# Nanobody replacements against Redox-active disulfide protein 2

The target is Redox-active disulfide protein 2 from a Heimdallarchaeota archaeon.

Target sequence, possibly one domain of the protein: MIKEIEVFGPGCAKCKALKKSAEEAVEKLGWTHVKILYNTDMADVIQRGISATPALAVDGKVVLSGRYLPVNKLVALLQESE

Starting nanobody, numbered sequentially along the chain: QVQLQESGGGLVQAGGSLRLSCAASGNTDALYFMGWYRQAPGKEREFVAAIEIGGTTYYADSVKGRFTISRDNAKNTVYLQMNSLKPEDTAVYYCASFVGGYWGQGTQVTVSS

This is the structural model for those sequences.
């Protein structure tokens, strides 16, 4: 059971778009238990070895980097991560 | 579409200095967070330094106090001033934009003893 989704980036337009897609995907899935975090701490991003943003992690594991996904594709990605 | 063009690499004696430049063209979102990585032969690419659009800087422990990253937003350019160079700094230095995951082609830095 996924507990947390974390979106990483310095706050650019694509970073905000991925955060919005994550919120919409969780809503479509009915996952009221999932926390969505928006991490703009670039020291943490660098320490984690993330060199491409926007990035998305599911329960601490990065599954997407360097781009955003529209809601329907993100739903599919999240279901694969369950 | 972002292009990153590095310059300023070369051969230098230990203790010397070099200044690398990276000019970004295309989508200016690339300037949000830019930096430098390096890769020595037979080693993994490692983080060197980065700078946010607002001026906040980040450094690997191995370069702190010797390297300074800076930016000129009017020129869409990021600089890496490398002082007190050591042979272990020898590597290909890559400019990177974190937003979108873009890389330059790399510039060789060779530090001789």
């Amino acid at each position: 059971m996924i507990k947390e989704i974390e979106v990483f980036g310095p706050g650019c337009a694509k970073c905000k778009a991925l955060k919005k897609s994550a919120e919409e995907a969780v809503e479509k899935l009915g996952w009221t238990h999932v926390k969505i975090l928006y991490n703009t701490d670039m020291a943490d991003v660098i320490q984690r070895g993330i060199s491409a943003t926007p990035a998305l992690a599911v329960d601490g594991k990065v599954v997407l980097s360097g781009r955003y996904l529209p809601v329907n594709k993100l739903v599919a990605l999240l279901q694969e991560s369950e | 579409q972002v292009q990153l063009q590095e310059s300023g690499g070369g051969l230098v004696q230990a203790g010397g200095s070099l200044r690398l430049s990276c000019a970004a063209s295309g989508n200016t979102d690339a300037l949000y967070f830019m930096g430098w990585y390096r890769q020595a032969p037979g080693k993994e690419r490692e983080f060197v330094a980065a700078i946010e659009i607002g001026g906040t800087t980040y450094y690997a422990d191995s370069v702190k106090g010797r390297f300074t990253i800076s930016r000129d937003n009017a020129k869409n350019t990021v600089y890496l001033q490398m002082n007190s160079l050591k042979p272990e700094d020898t590597a290909v230095y890559y400019c990177a934009s974190f937003v979108g995951g873009y890389w330059g082609q790399g510039t060789q830095v060779t530090v001789s003893s």

Structures and outcomes alike are computed rather than measured, with each effect drawn from a comparison of modelled interfaces.

## F98->V

F98->V, in CDR3, is predicted to bind worse than the starting design, which serves as the reference. The binder's F98 rests against target I46 and S51 and makes backbone hydrogen bonds with target T53. The valine mutant cannot be placed reliably, so it is only an inference that the shorter side chain fails to fill the ring's space.

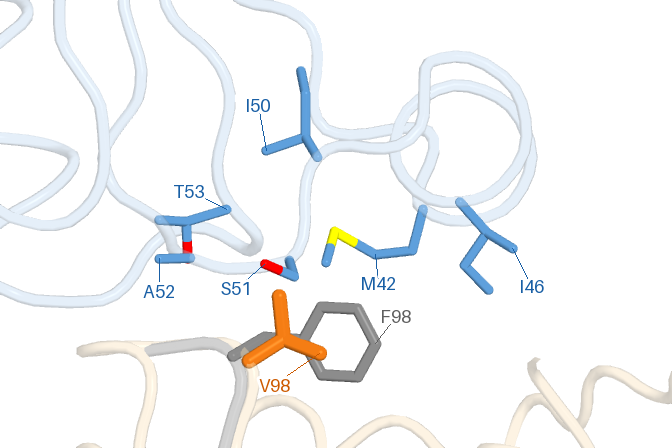
F98->V, with the old side chain in gray, the new one in orange, and target residues including I46, S51 and T53 in blue. Each close-up shows one of several predicted models, with close polar atoms joined by dashes; a bond that most other predictions lack is treated as absent in the text.

## D29->Y

In CDR1, D29->Y is predicted to impair binding. The aspartate only grazes target A13, and the tyrosine finds no lasting partner. Elsewhere, binder F98 loses its packing against target I46, and binder W103 against target S51, which suggests that this peripheral position influences how the whole nanobody sits.

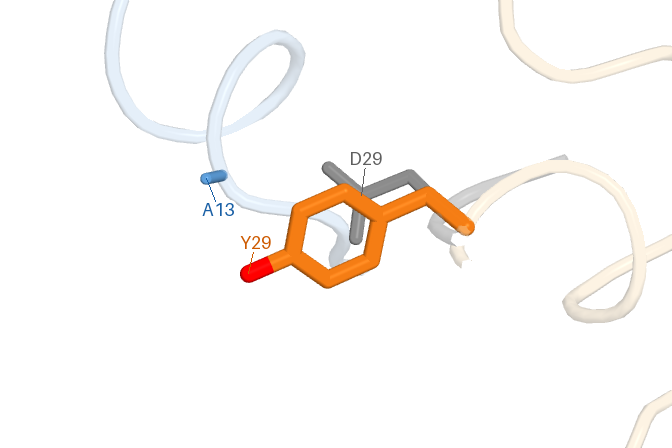
D29->Y beside target A13.

## Y32->D

The CDR1 mutant Y32->D is expected to be a weaker binder. The tyrosine lies against target P10 and C12, whereas the aspartate holds no consistent contact, and binder V99 also loses its packing against P10. A short, charged side chain probably suits this largely nonpolar loop poorly.

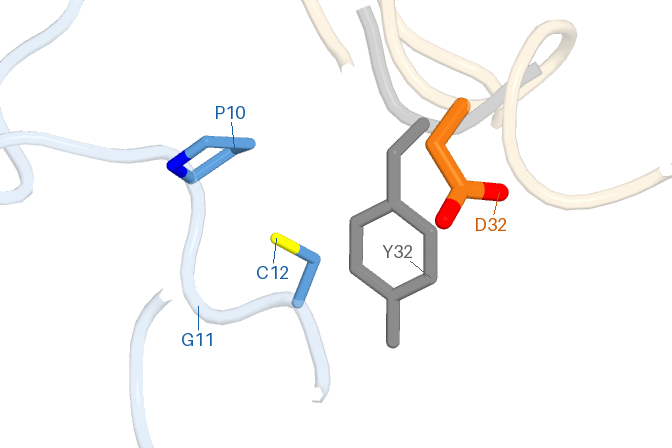
Y32->D with target P10, G11 and C12.

## D29->V

D29->V is predicted to diminish binding sharply. The original CDR1 residue has just a glancing contact with target A13, yet the valine mutant has no dependable bound arrangement. The contacts do not explain so large an effect.

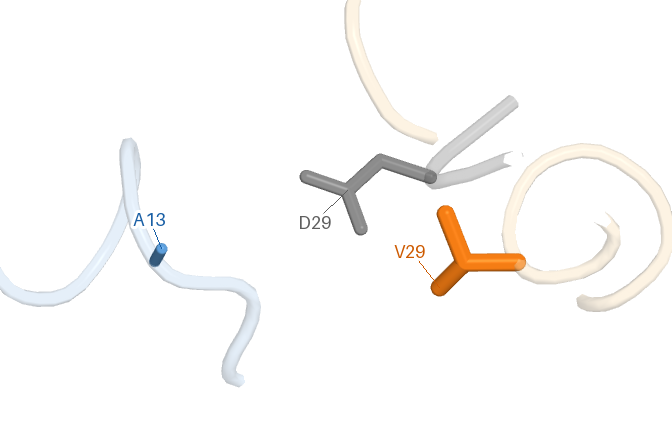
D29->V next to target A13.

## F98->S

With F98->S in CDR3, the nanobody is predicted to bind worse. Serine keeps the backbone hydrogen bonds with target T53 and adds another hydrogen bond to it, while binder Y32 picks up target G11. However, the ring's packing against target I46 and S51 is gone, as is that of binder W103 against S51. The added polar bond seems a poor trade for the broad surface of a phenyl ring.

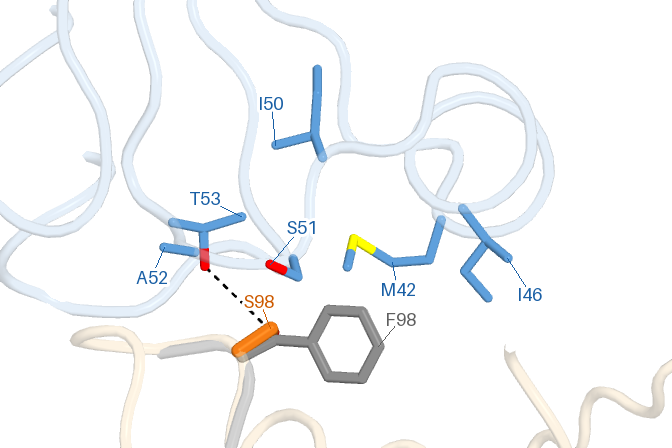
F98->S among target residues including I46, S51 and T53.

## A50->Y

A50->Y, in CDR2, is expected to give a much weaker binder. The alanine just reaches target I46, and with tyrosine the model cannot settle on a placement. There may be too little room for a ring beside this target helix. The starting design remains the reference.

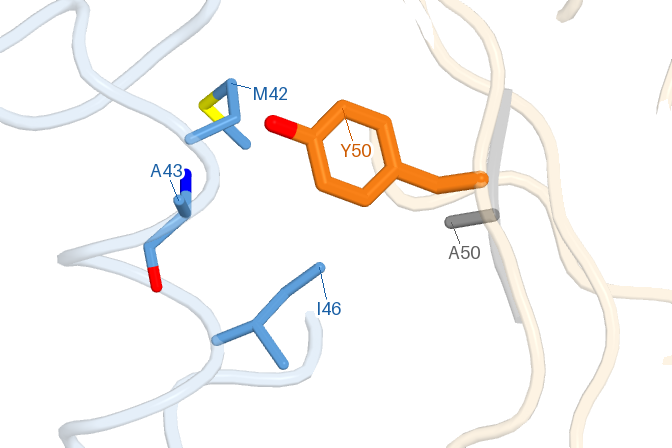
A50->Y with target M42, A43 and I46.

## A30->D/Y58->H

A30->D/Y58->H, spanning CDR1 and CDR2, is predicted to improve binding. Binder A30 has no stable contact, while D30 brushes target C12. Binder Y58 covers target M42, A43 and I46; the smaller histidine keeps the last two, and binder E52 now lies against M42.

The acid may suit the neighbourhood of target K14, although no salt bridge appears here, and neither replacement can be credited alone. Both are carried forward in the new reference.

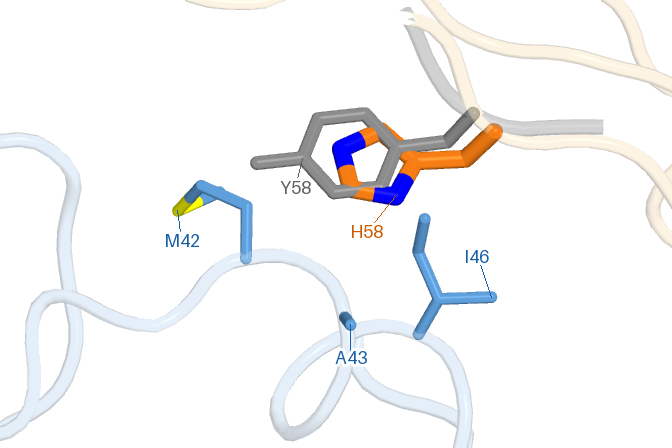
Y58->H with target M42, A43 and I46.

## G101->R

The CDR3 replacement G101->R is predicted to impair binding severely. The glycine skims target S51, A52 and T53, and the arginine mutant yields no trustworthy complex. Plausibly, the loop passes too close to the target for a side chain, or needs a backbone shape that glycine adopts most easily.

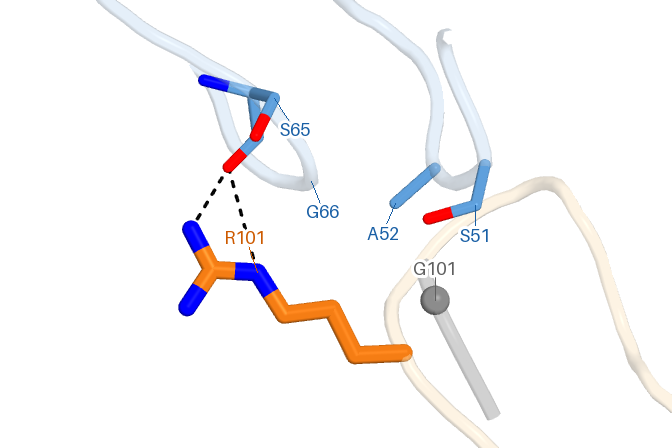
G101->R with target S51, A52, S65 and G66.

## Y32->F/G100->S

Y32->F/G100->S is predicted to bind far worse than the reference. In CDR1, phenylalanine retains target P10 and C12 and adds G11. In CDR3, serine gives up the glycine's backbone hydrogen bond with target T53 and only lightly meets target A52, T53 and G66.

Binder F98 and V99 gain backbone bonds with T53, and binder D29 settles against C12, but V99 loses its packing with P10 and binder W103 with target S51. This pattern suggests a shifted CDR3, though the two replacements are not tested separately.

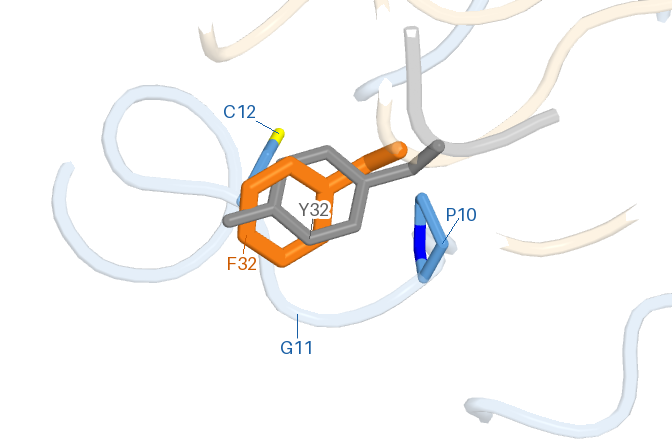
Y32->F beside target P10, G11 and C12.

## G101->S

A much weaker binder is expected from G101->S. Of the glycine's faint contacts with target S51, A52 and T53, serine keeps only A52. Binder D30 gains a salt bridge with target K14 and binder F98 a backbone bond to T53, but packing is lost between binder Y32 and target P10, and between binder W103 and S51. Since a small side chain is costly here as well as a large one, glycine itself seems to matter.

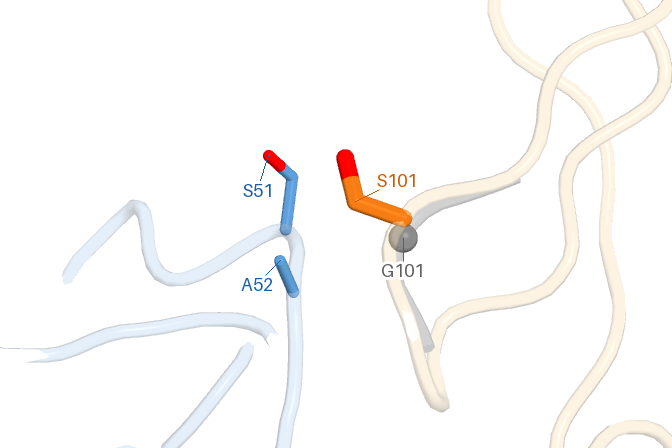
G101->S next to target S51 and A52.

## F33->M/G100->D

Together, F33->M in CDR1 and G100->D in CDR3 are predicted to diminish binding greatly. Methionine contacts target M42 and I46 just as phenylalanine does. Aspartate preserves the backbone bond with target T53 and adds a salt bridge with target K14. These contacts do not account for the result, and they show that a new charge pair need not mean a better design.

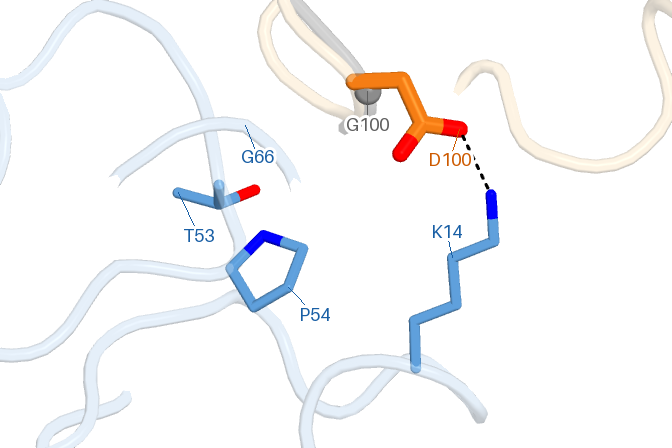
G100->D with target K14, T53, P54 and G66.

## D30->V/H58->W

The mutant D30->V/H58->W is predicted to bind much worse. In the reference, binder D30 sits at the edge of target C12, and binder H58 lies on target A43 and I46. The mutant's placement is too uncertain to read contacts from. Removing the CDR1 charge, crowding the target helix with tryptophan, or both could be responsible.

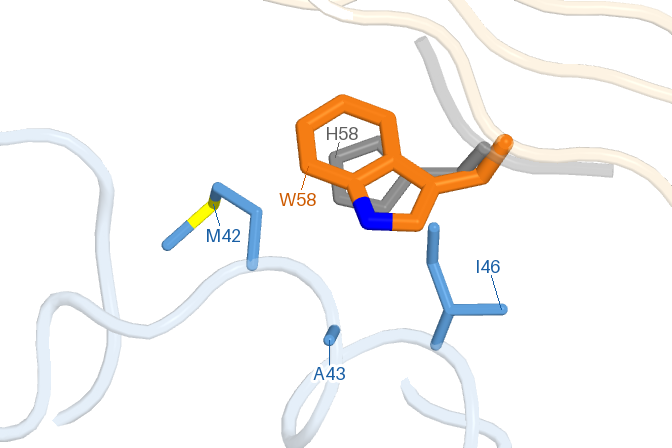
H58->W beside target M42, A43 and I46.

## Y32->I

Y32->I is predicted to boost binding. Isoleucine covers target P10 and C12 as tyrosine does, while binder D30 forms a salt bridge with target K14 and binder E52 eases off target M42. A compact hydrophobic side chain may satisfy the target loop while letting CDR1 sit more favorably. This mutant becomes the reference, carrying D30, I32 and H58.

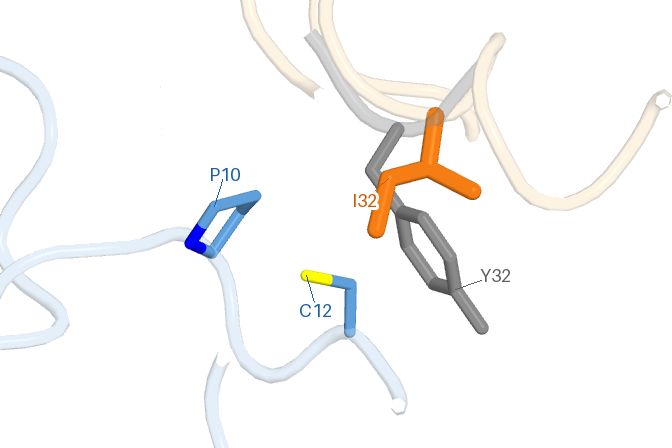
Y32->I with target P10 and C12.

## E52->L/Y102->W

E52->L/Y102->W is predicted to leave binding about the same. In CDR2, glutamate has marginal contact with target M42, and leucine is similarly loose against target P10 and M42. In CDR3, tyrosine grazes target K14, while tryptophan has no regular partner. Neither new side chain appears buried enough to matter, and the reference is unchanged.

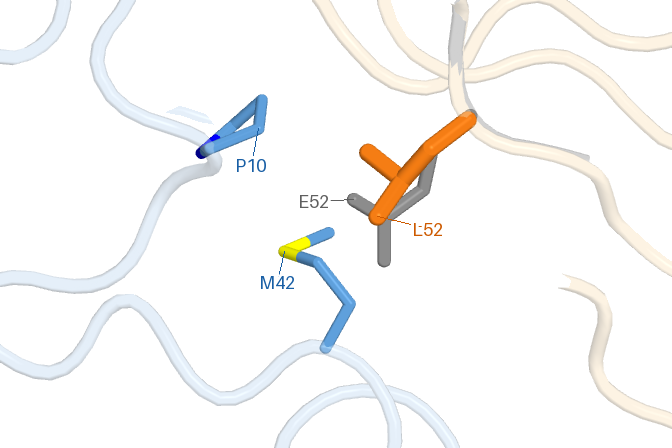
E52->L near target P10 and M42.

## I32->L/E52->D

I32->L/E52->D is expected to be a stronger binder. In CDR1, leucine keeps the packing against target C12 but not P10. In CDR2, the shorter aspartate drops the faint contact with target M42. Binder F98 gains a backbone hydrogen bond to target T53, so the benefit may come indirectly from better seating of CDR3, with each replacement's share unknown. Both are kept in the new reference.

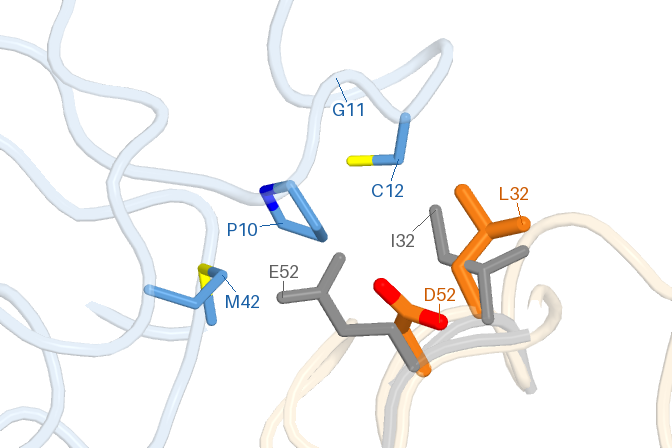
I32->L/E52->D with target P10, G11, C12 and M42.

## F98->L/G101->L

Within CDR3, F98->L/G101->L is predicted to impair binding heavily. In the reference, binder F98 engages target I46, S51 and T53, and binder G101 passes lightly over target S51 to T53. No reliable complex emerges for the mutant. The outcome agrees with the single replacements at both positions, so either leucine could contribute.

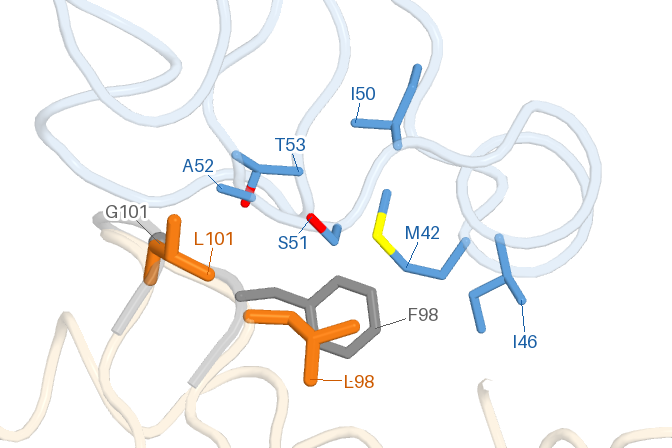
F98->L/G101->L among target residues including I46, S51, A52 and T53.

## D30->E/G100->K

With D30->E/G100->K, the nanobody is predicted to bind far worse, and the reference stands. Binder D30 pairs with target K14 and binder G100 bonds to the backbone of target T53, but the mutant cannot be positioned with confidence. Lysine might distort CDR3, as any side chain at position 100 may, or the longer glutamate might fit CDR1 less well.

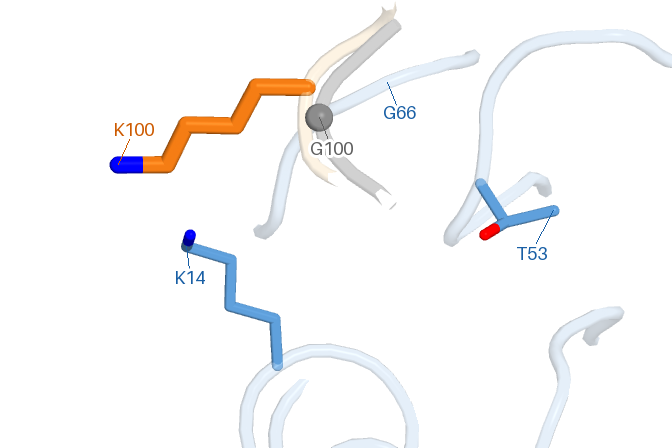
G100->K, with the mutant laid onto the reference's pose, beside target K14, T53 and G66.

## A30->D/Y32->L/E52->D/Y58->H

The best design overall carries these four replacements and is predicted to bind far better than the starting nanobody, with a confidently modelled interface.

Final sequence: QVQLQESGGGLVQAGGSLRLSCAASGNTDDLLFMGWYRQAPGKEREFVAAIDIGGTTHYADSVKGRFTISRDNAKNTVYLQMNSLKPEDTAVYYCASFVGGYWGQGTQVTVSS

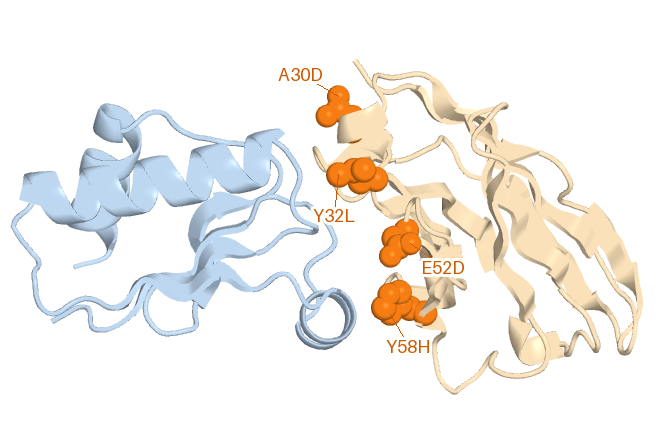
The whole final complex, with the target in pale blue, the binder in pale orange and the side chains that differ from the start as orange spheres.

## What the predictions favor

The predictions favor leaving CDR3 intact. Binder F98 supplies an aromatic ring against target I46 and S51, and both F98 and G100 pair with the backbone of target T53. Binder V99 covers target P10 and C12. Glycine is preferred at binder position 101 and probably at 100, although every replacement at 100 comes paired with another.

Around target P10 to K14, the preference is for an aliphatic residue at binder position 32 with acids nearby. In the final model, binder L32 rests on target C12, and binder D30 forms a salt bridge with target K14. Binder D29 lies against target C12 and A13 and hydrogen bonds to the A13 backbone, a bond that may explain the preference for aspartate there.

The target helix bearing M42, A43 and I46 is met by rings: binder F33, H58 and framework F47, with F33 also reaching target P10. The binder's framework residues Y37 and W103 add packing against target S51.

The predictions argue against smaller side chains at binder position 98, aspartate at 32, hydrophobic replacements at 29, a bulky ring at 50, and side chains on the two CDR3 glycines. They favor preserving the existing packing and loop shape over trading either for an extra hydrogen bond or salt bridge.